The target, a bacterial tRNA(adenine(34)) deaminase: MQHEDFMREAVALARANVEAGGRPFGAVLVRDGQVIARAANEIHLDQDPTGHAELLAIRRASRALGSPRLDGCVIYASGHPCPMCLAAMHLCGVSAVYFAYSNEDGEAFGLSTAPVYAQMALPPREQALPMRPLRPRGEEGLYDLWRQRRA

The starting design, an 80-residue minibinder: DFEELKRLLKKGNFKSYAKAYKKLIKFYKEGKISNEEFSDLKELFQEALIILYISEEKGYMTDEEIEKLAELEKKILKYF

Modelled complex:
């Protein structure tokens, strides 16, 4: 019941976003039964390719709680999180995520991120995006410096 | 230019609030509202739209929803 109520809010945000000219994605982030943050996809507002509902909800919750850690928080996303948003959830320690519409539900509409998940399943060197190490000559000790400043 | 937005809010339903929200986004893109004002208003609109969508789906509005929507509308109107 409570999980479904929060998901209904995420879906309501997605519907409102469509009416306002945006993509059909909404997210609600909850801690201890309290909504900490809400967001919809905002790519259409400022052409930010990272303006996914889940990522924006994470950013807003971190600011509201004063922490880069979101342990104990649960995300309710109208659509299946893309790999970027799922990685952000792992990095910040979100405890669980629920989604209403799968990548399969969205495929016929051009809304699936399944191709990106397929890339992420490959070893990094085998992905379509070329990625090469390139350390400038003479650059040593950056992480030692960081460790020293922490001390 | 804000009068049409106010008229849409007065209708008190999801469709009209969604149209008002689209107008707010247009005003923001035109530079008529600051980033801070838009951030505040966006949250107020989103909260109101959630209440309206859910209440229209179930076919009634609780006393708490009625009171909250009235509070949200009052806060939105203060910017205009």

The site was largely helical. One target helix presented the small side chains of Ala12, Ala16 and Ala20 among Arg8, Glu9, Leu13, Arg15 and Glu19. Nearby lay a strand bearing Arg38, Ala39 and Ala40, the loop residue Glu42, and further helical residues including His44, Leu45, Asp46 and Arg60. The binder met this surface with its second and third helices. Below, three-letter names denote target residues, and binder residues are spelled out.

All structures and effects on binding were computed predictions, and none was measured. Each mutant was compared with its parent, the best design up to that point.

The first mutant changed lysine 10 to glutamine, away from the interface in helix 1, and isoleucine 54 to leucine, where helix 3 rested on Glu9. It showed essentially unchanged predicted binding and was not kept. The leucine lay against Arg8 and Ala12, and glutamate 57 formed a salt bridge with Arg8, while isoleucine 50 left Ala12. These gains and losses may have cancelled.

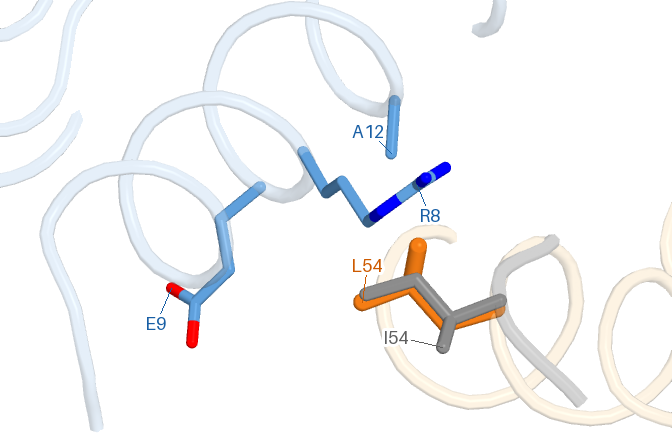
Isoleucine 54 to leucine near Arg8, Glu9 and Ala12, with the old side chain gray, the new one orange and the target's residues blue. In every panel, a dashed line is a polar contact in that particular model; the discussion ignores those that don't recur across predictions.

The next mutant combined phenylalanine 14 to arginine, alanine 18 to tyrosine, phenylalanine 38 to tyrosine and isoleucine 54 to glutamine. In helix 2, phenylalanine 14 had covered Arg15, Ala16 and Glu19, and alanine 18 had touched Glu19; in helix 3, the other two had met Leu45 and Glu9, respectively. Predicted binding worsened greatly, and no reliable complex emerged. Charge beside Arg15 or crowding at position 18 could have contributed.

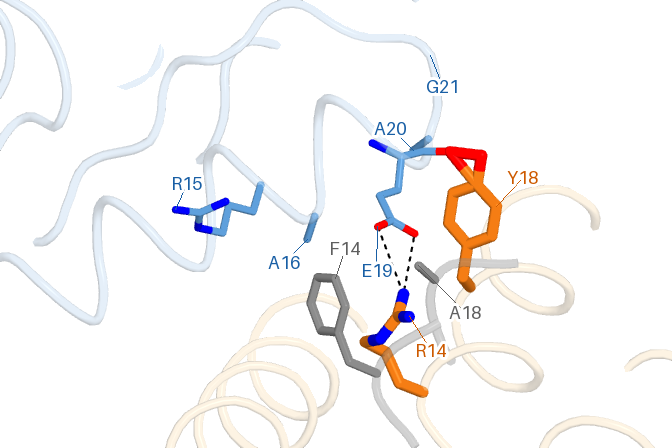
Phenylalanine 14 to arginine and alanine 18 to tyrosine, with Arg15, Ala16, Glu19 and Ala20.

A single change, phenylalanine 14 to glutamate, replaced the ring over Arg15, Ala16 and Glu19. This mutant underperformed the parent in the prediction. The glutamate found no lasting partner, and tyrosine 53 gained contact with Ala16 but lost its hydrogen bond to Arg15. A carboxylate was probably a poor substitute for a ring covering nonpolar surface, especially near the acidic Glu19.

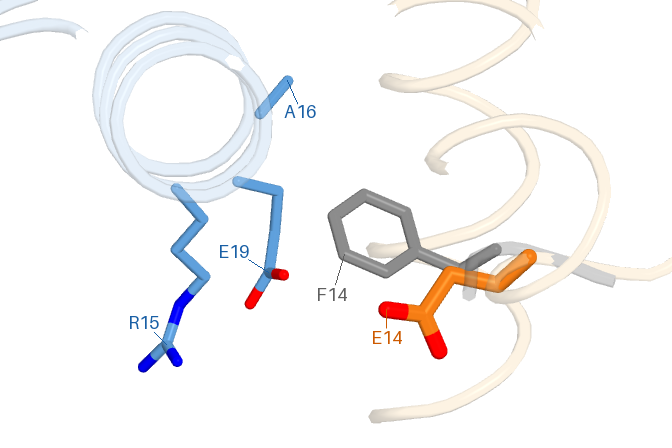
Phenylalanine 14 to glutamate beside Arg15, Ala16 and Glu19.

Lysine 29 to arginine came with phenylalanine 38 to glutamate, glutamate 47 to arginine and leucine 49 to methionine. The lysine, in helix 2, had hydrogen-bonded to the His44 backbone and shared Leu45 with the phenylalanine. Glutamate 47 had grazed Arg38, and leucine 49 had covered Ala16. Predicted affinity fell. The hydrogen bond and the Ala16 contact survived, but Leu45 lost much of its cover and arginine 47 pressed against the similarly charged Arg38. Either could have been costly.

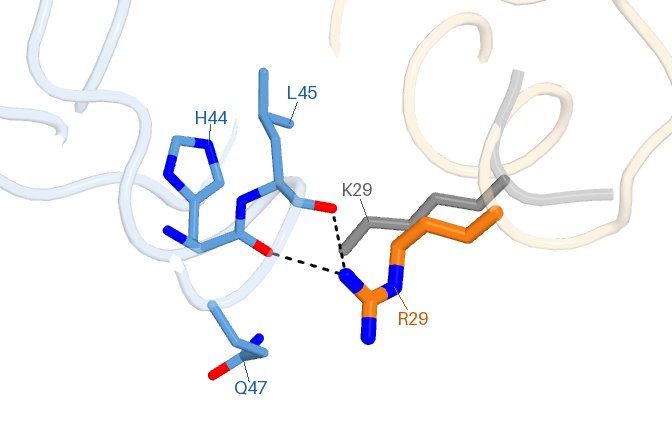
Lysine 29 to arginine near His44, Leu45 and Gln47.

Phenylalanine 14 to histidine and leucine 49 to isoleucine altered two residues that met Ala16 from different helices. With them, the binder was expected to bind far less tightly. The isoleucine still reached Ala16, but the histidine had no stable contact. A new salt bridge from glutamate 43 to Arg60 and packing of glutamate 47 on Arg38 apparently did not make up for the missing phenyl ring.

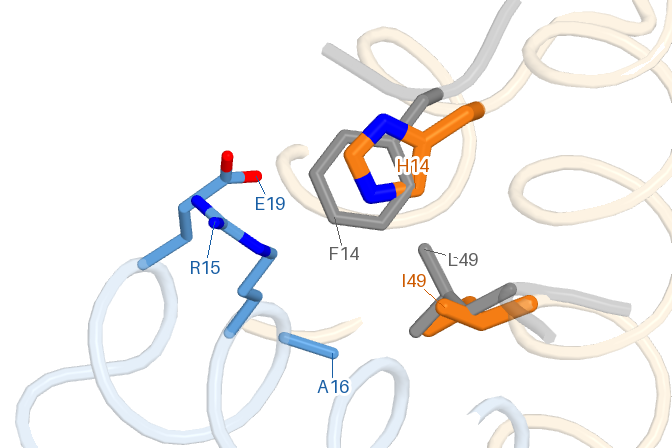
Phenylalanine 14 to histidine and leucine 49 to isoleucine, with Arg15, Ala16 and Glu19.

Another mutant altered helix 3 through lysine 42 to histidine, glutamine 46 to glutamate, leucine 49 to methionine and isoleucine 54 to tyrosine. The lysine had formed a salt bridge with Glu42, close to Arg60, and the others had touched Leu13, Ala16 and Glu9, in that order. The prediction was a severely impaired binder with no dependable placement. Losing the salt bridge and putting charge against Leu13 were plausible causes.

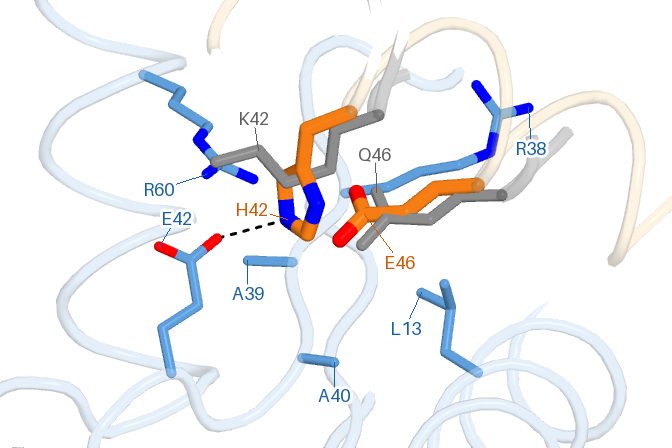
Glutamine 46 to glutamate and lysine 42 to histidine, with Leu13, Arg38, Glu42 and Arg60.

Alanine 18 to asparagine enlarged a small side chain facing Glu19. The mutant showed poorer predicted binding. The asparagine touched both Ala16 and Glu19, but lysine 22 lost Ala20 and isoleucine 50 lost Ala12. A larger, polar group may have disturbed the close approach of the helices.

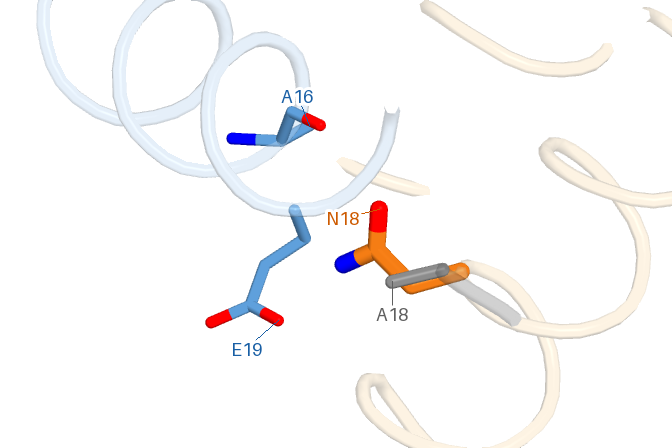
Alanine 18 to asparagine beside Ala16 and Glu19.

Glutamine 46 to valine, isoleucine 50 to lysine, tyrosine 53 to tryptophan and isoleucine 54 to glutamate came next. The glutamine had touched Leu13, and isoleucine 50 had spanned Glu9, Ala12 and Leu13. The tyrosine had lain on Ala12 and Arg15, hydrogen-bonding to the latter, and isoleucine 54 had met Glu9. Modelled binding deteriorated sharply, leaving no credible pose. Two charges now occupied a hydrophobic stripe, a likely liability, although no change was isolated.

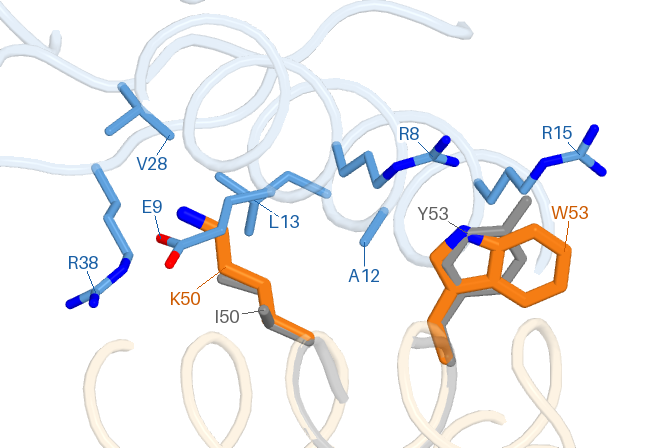
Isoleucine 50 to lysine and tyrosine 53 to tryptophan, laid onto the parent's pose near Glu9, Ala12, Leu13 and Arg15.

The following mutant joined lysine 22 to arginine and lysine 29 to arginine with leucine 49 to isoleucine and isoleucine 50 to tyrosine. Lysine 22 had rested on Ala20, lysine 29 on His44 and Leu45, and the other pair on the stretch from Glu9 to Ala16. It fell far below the parent in the prediction and could not be placed with confidence. The tyrosine may have been too bulky for the space at Ala12 and Leu13.

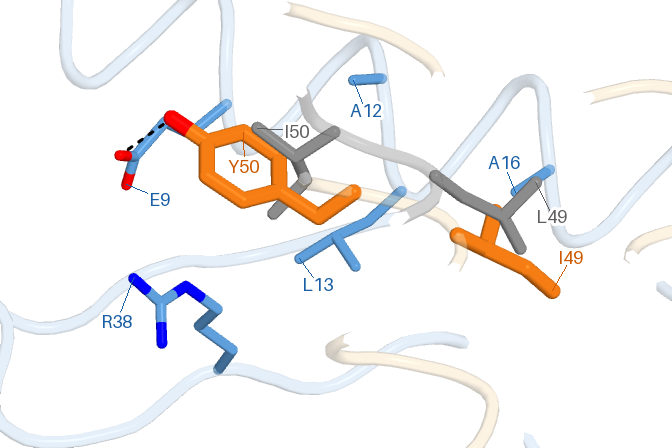
Isoleucine 50 to tyrosine and leucine 49 to isoleucine, with Glu9, Ala12, Leu13 and Ala16.

Lysine 15 to leucine changed a helix 2 residue with no regular partner, and lysine 42 to arginine changed the one paired with Glu42. Predicted affinity rose, and this mutant became the parent. The leucine packed against Glu19, while the arginine kept the salt bridge and remained near Arg60. Isoleucine 50 lost Ala12. Added packing on the aliphatic part of Glu19 was a reasonable explanation, but the two changes were not separated.

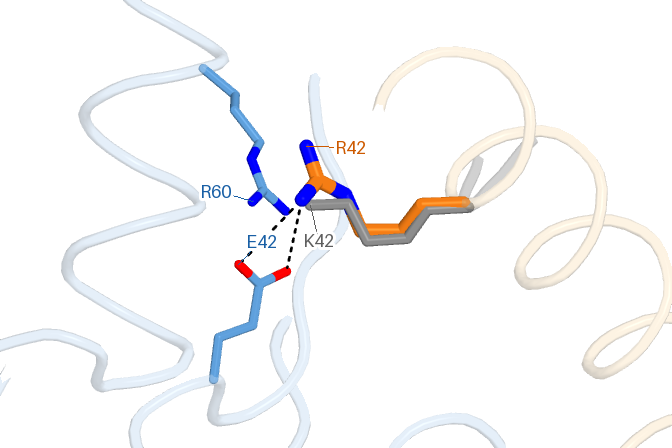
Lysine 42 to arginine beside Glu42 and Arg60.

On this parent, phenylalanine 38 to methionine, arginine 42 to glutamine, isoleucine 50 to arginine and isoleucine 54 to tyrosine were made together. The first two had engaged Leu45 and Glu42, isoleucine 50 had touched Glu9 and Leu13, and isoleucine 54 had only brushed Glu9. Binding was expected to be much weaker, and the complex was uncertain. Removing the salt bridge while placing a charge beside Leu13 may have been too disruptive.

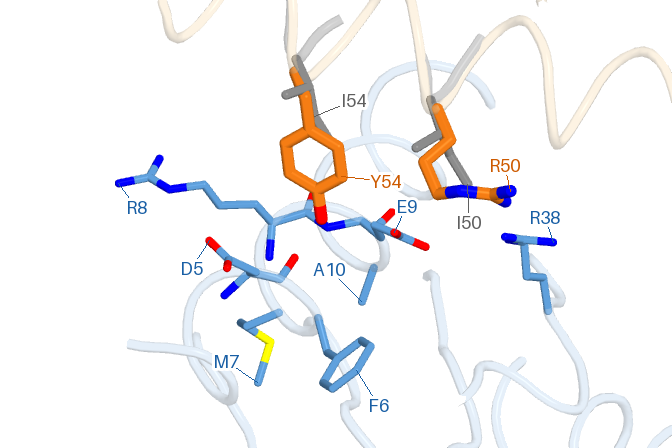
Isoleucine 54 to tyrosine and isoleucine 50 to arginine, laid onto the parent's pose near Arg8, Glu9 and Arg38.

Phenylalanine 14 to histidine was then made alone, where the ring now lay on Arg15 and Ala16. The model indicated a greatly impaired binder. The histidine made only glancing contact with Glu19, suggesting that a smaller, more polar ring could not supply the packing this parent relied on.

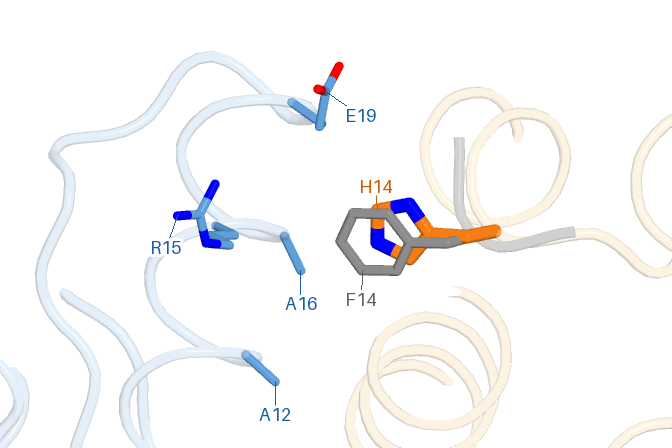
Phenylalanine 14 to histidine, with Ala12, Arg15, Ala16 and Glu19.

Lysine 29 to leucine, glutamine 46 to leucine, leucine 49 to aspartate and isoleucine 50 to leucine formed another mutant. The lysine had held His44 and Leu45, the glutamine Leu13, leucine 49 Ala16, and the isoleucine Glu9 and Leu13. Predicted binding was far poorer, with no trustworthy arrangement of the chains. Leucine could not donate the side-chain hydrogen bond to His44, and aspartate faced a methyl group at Ala16, so both were suspects.

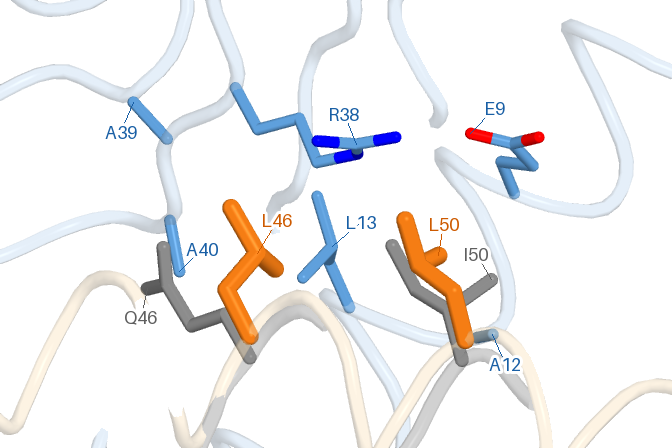
Glutamine 46 to leucine and isoleucine 50 to leucine, laid onto the parent's pose near Glu9, Ala12, Leu13 and Arg38.

Leucine 49 to isoleucine, on its own, reshaped the side chain over Ala16. Predicted binding improved, and the change was carried forward. The isoleucine kept that contact and alanine 18 also reached Ala16, although tyrosine 21 left Ala20 and arginine 42 lost its packing on Glu42. The branch nearer the backbone may have fitted better, but the contacts did not clearly explain the gain. Earlier mutants with this change had probably suffered from their other changes.

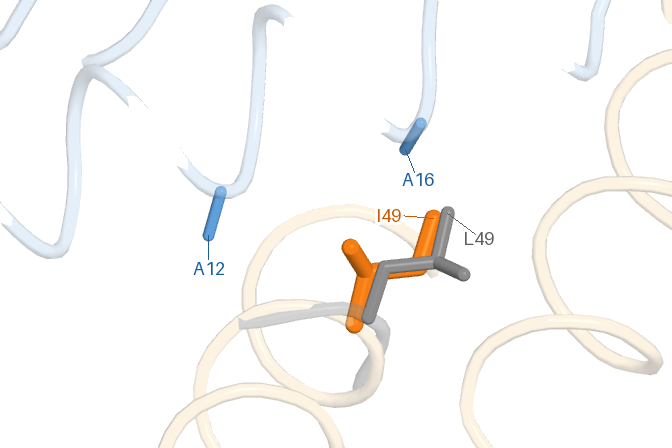
Leucine 49 to isoleucine near Ala12 and Ala16.

The next set was leucine 15 to lysine, phenylalanine 38 to tryptophan, tyrosine 53 to isoleucine and glutamate 57 to tyrosine. The first two had touched Glu19 and Leu45. The tyrosine had spanned Arg8, Ala12 and Arg15, with a hydrogen bond to Arg15, and the glutamate had paired with Arg8. The mutant was predicted to trail the parent by a wide margin and lacked a convincing pose. Giving up the polar bonds to both target arginines offered one possible reason.

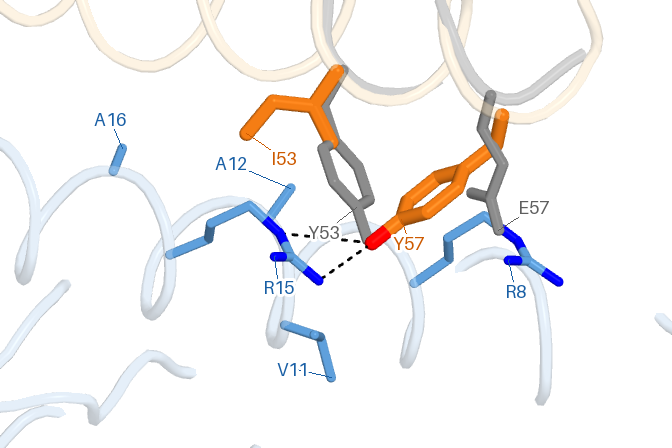
Tyrosine 53 to isoleucine and glutamate 57 to tyrosine, with Arg8, Ala12 and Arg15.

Phenylalanine 14 to histidine was also tested alone on the parent carrying isoleucine 49, where the ring still covered Arg15 and Ala16. Computed affinity dropped steeply. The histidine held no persistent contact, again pointing to lost hydrophobic packing.

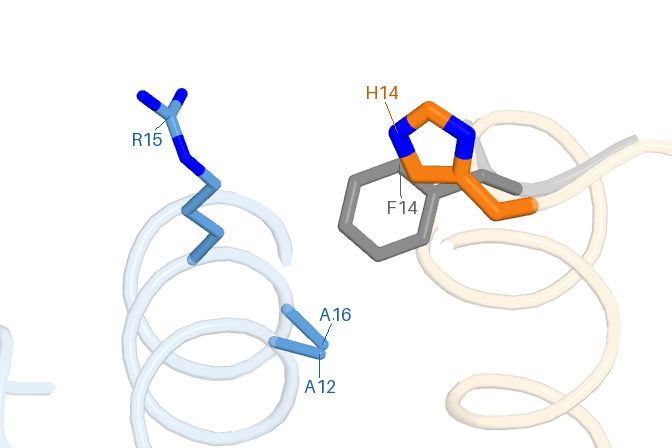
Phenylalanine 14 to histidine near Ala12, Arg15 and Ala16.

Phenylalanine 14 to histidine was then combined with glutamine 46 to phenylalanine, isoleucine 50 to valine and leucine 52 to valine. Phenylalanine 14 had covered Arg15 and Ala16, the glutamine had touched Leu13, and the isoleucine had reached Glu9, Leu13 and Arg38. Leucine 52, also in helix 3, had no consistent partner. This mutant was expected to bind more tightly and replaced the parent.

Phenylalanine 46 extended from Leu13 to Arg38 and Ala39, while valine 50 kept Glu9 and Leu13. Histidine 14 and valine 52 made no lasting target contact. Tyrosine 28 gained a hydrogen bond to Asp46, tyrosine 21 and arginine 42 recovered their packing on Ala20 and Glu42, and tyrosine 53 lost its hydrogen bond to Arg15. Since histidine alone had been harmful in the prediction, the other three changes presumably more than compensated. The new ring may have supplied an anchor, with the smaller valine making room, but neither was tested alone.

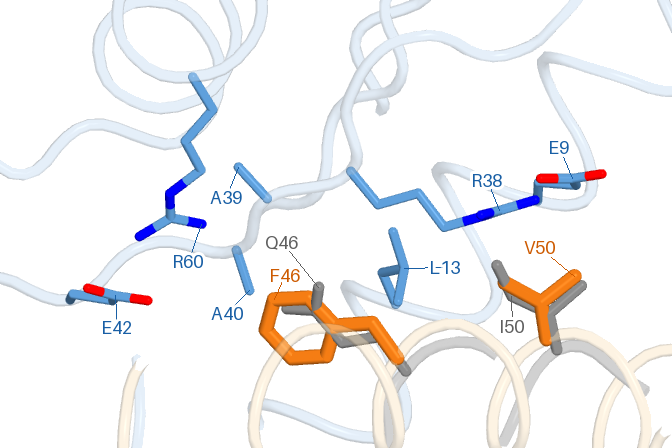
Glutamine 46 to phenylalanine and isoleucine 50 to valine, with Glu9, Leu13, Arg38 and Ala39.

This last mutant was the best overall, with a confidently modelled interface and far better predicted binding than the start. It carried histidine 14, leucine 15, arginine 42, phenylalanine 46, isoleucine 49, valine 50 and valine 52.

The final sequence: DFEELKRLLKKGNHLSYAKAYKKLIKFYKEGKISNEEFSDLRELFFEAIVIVYISEEKGYMTDEEIEKLAELEKKILKYF

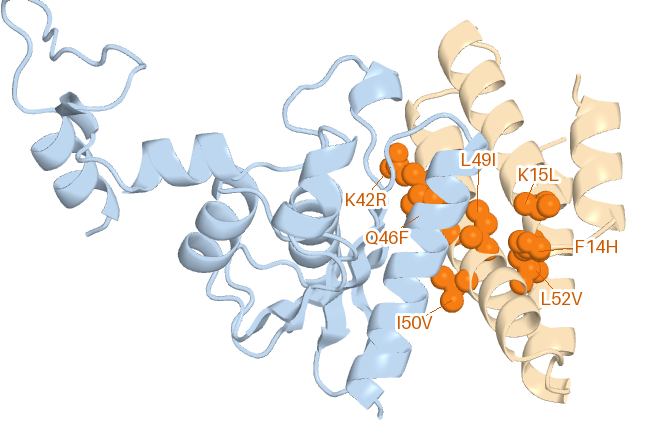
The final complex, with the target pale blue, the binder pale orange and side chains that differ from the start as orange spheres.

The predictions favored a closely fitted, mostly nonpolar face against the target's alanine-rich helix: small alanine at binder position 18, isoleucine at 49 over Ala16, a compact aliphatic residue at 50, and tyrosine at 53 across Ala12 and Arg15. Leucine 15 against Glu19 and phenylalanine 46 between Leu13 and the strand each belonged to a favored combination. Around this core, the best design covered Leu45 with isoleucine 25 and phenylalanine 38, hydrogen-bonded to His44 and Asp46 through lysine 29 and tyrosine 28, and paired arginine 42 with Glu42 and glutamate 57 with Arg8.

The predictions disfavored enlarging position 18 and, less certainly because the changes came in groups, charge at 49 or 50, bulk at 50, exposing Leu45 and placing positive charge beside Arg38. They favored keeping phenylalanine at 14 unless other changes compensated, as those in helix 3 appeared to do in the final design.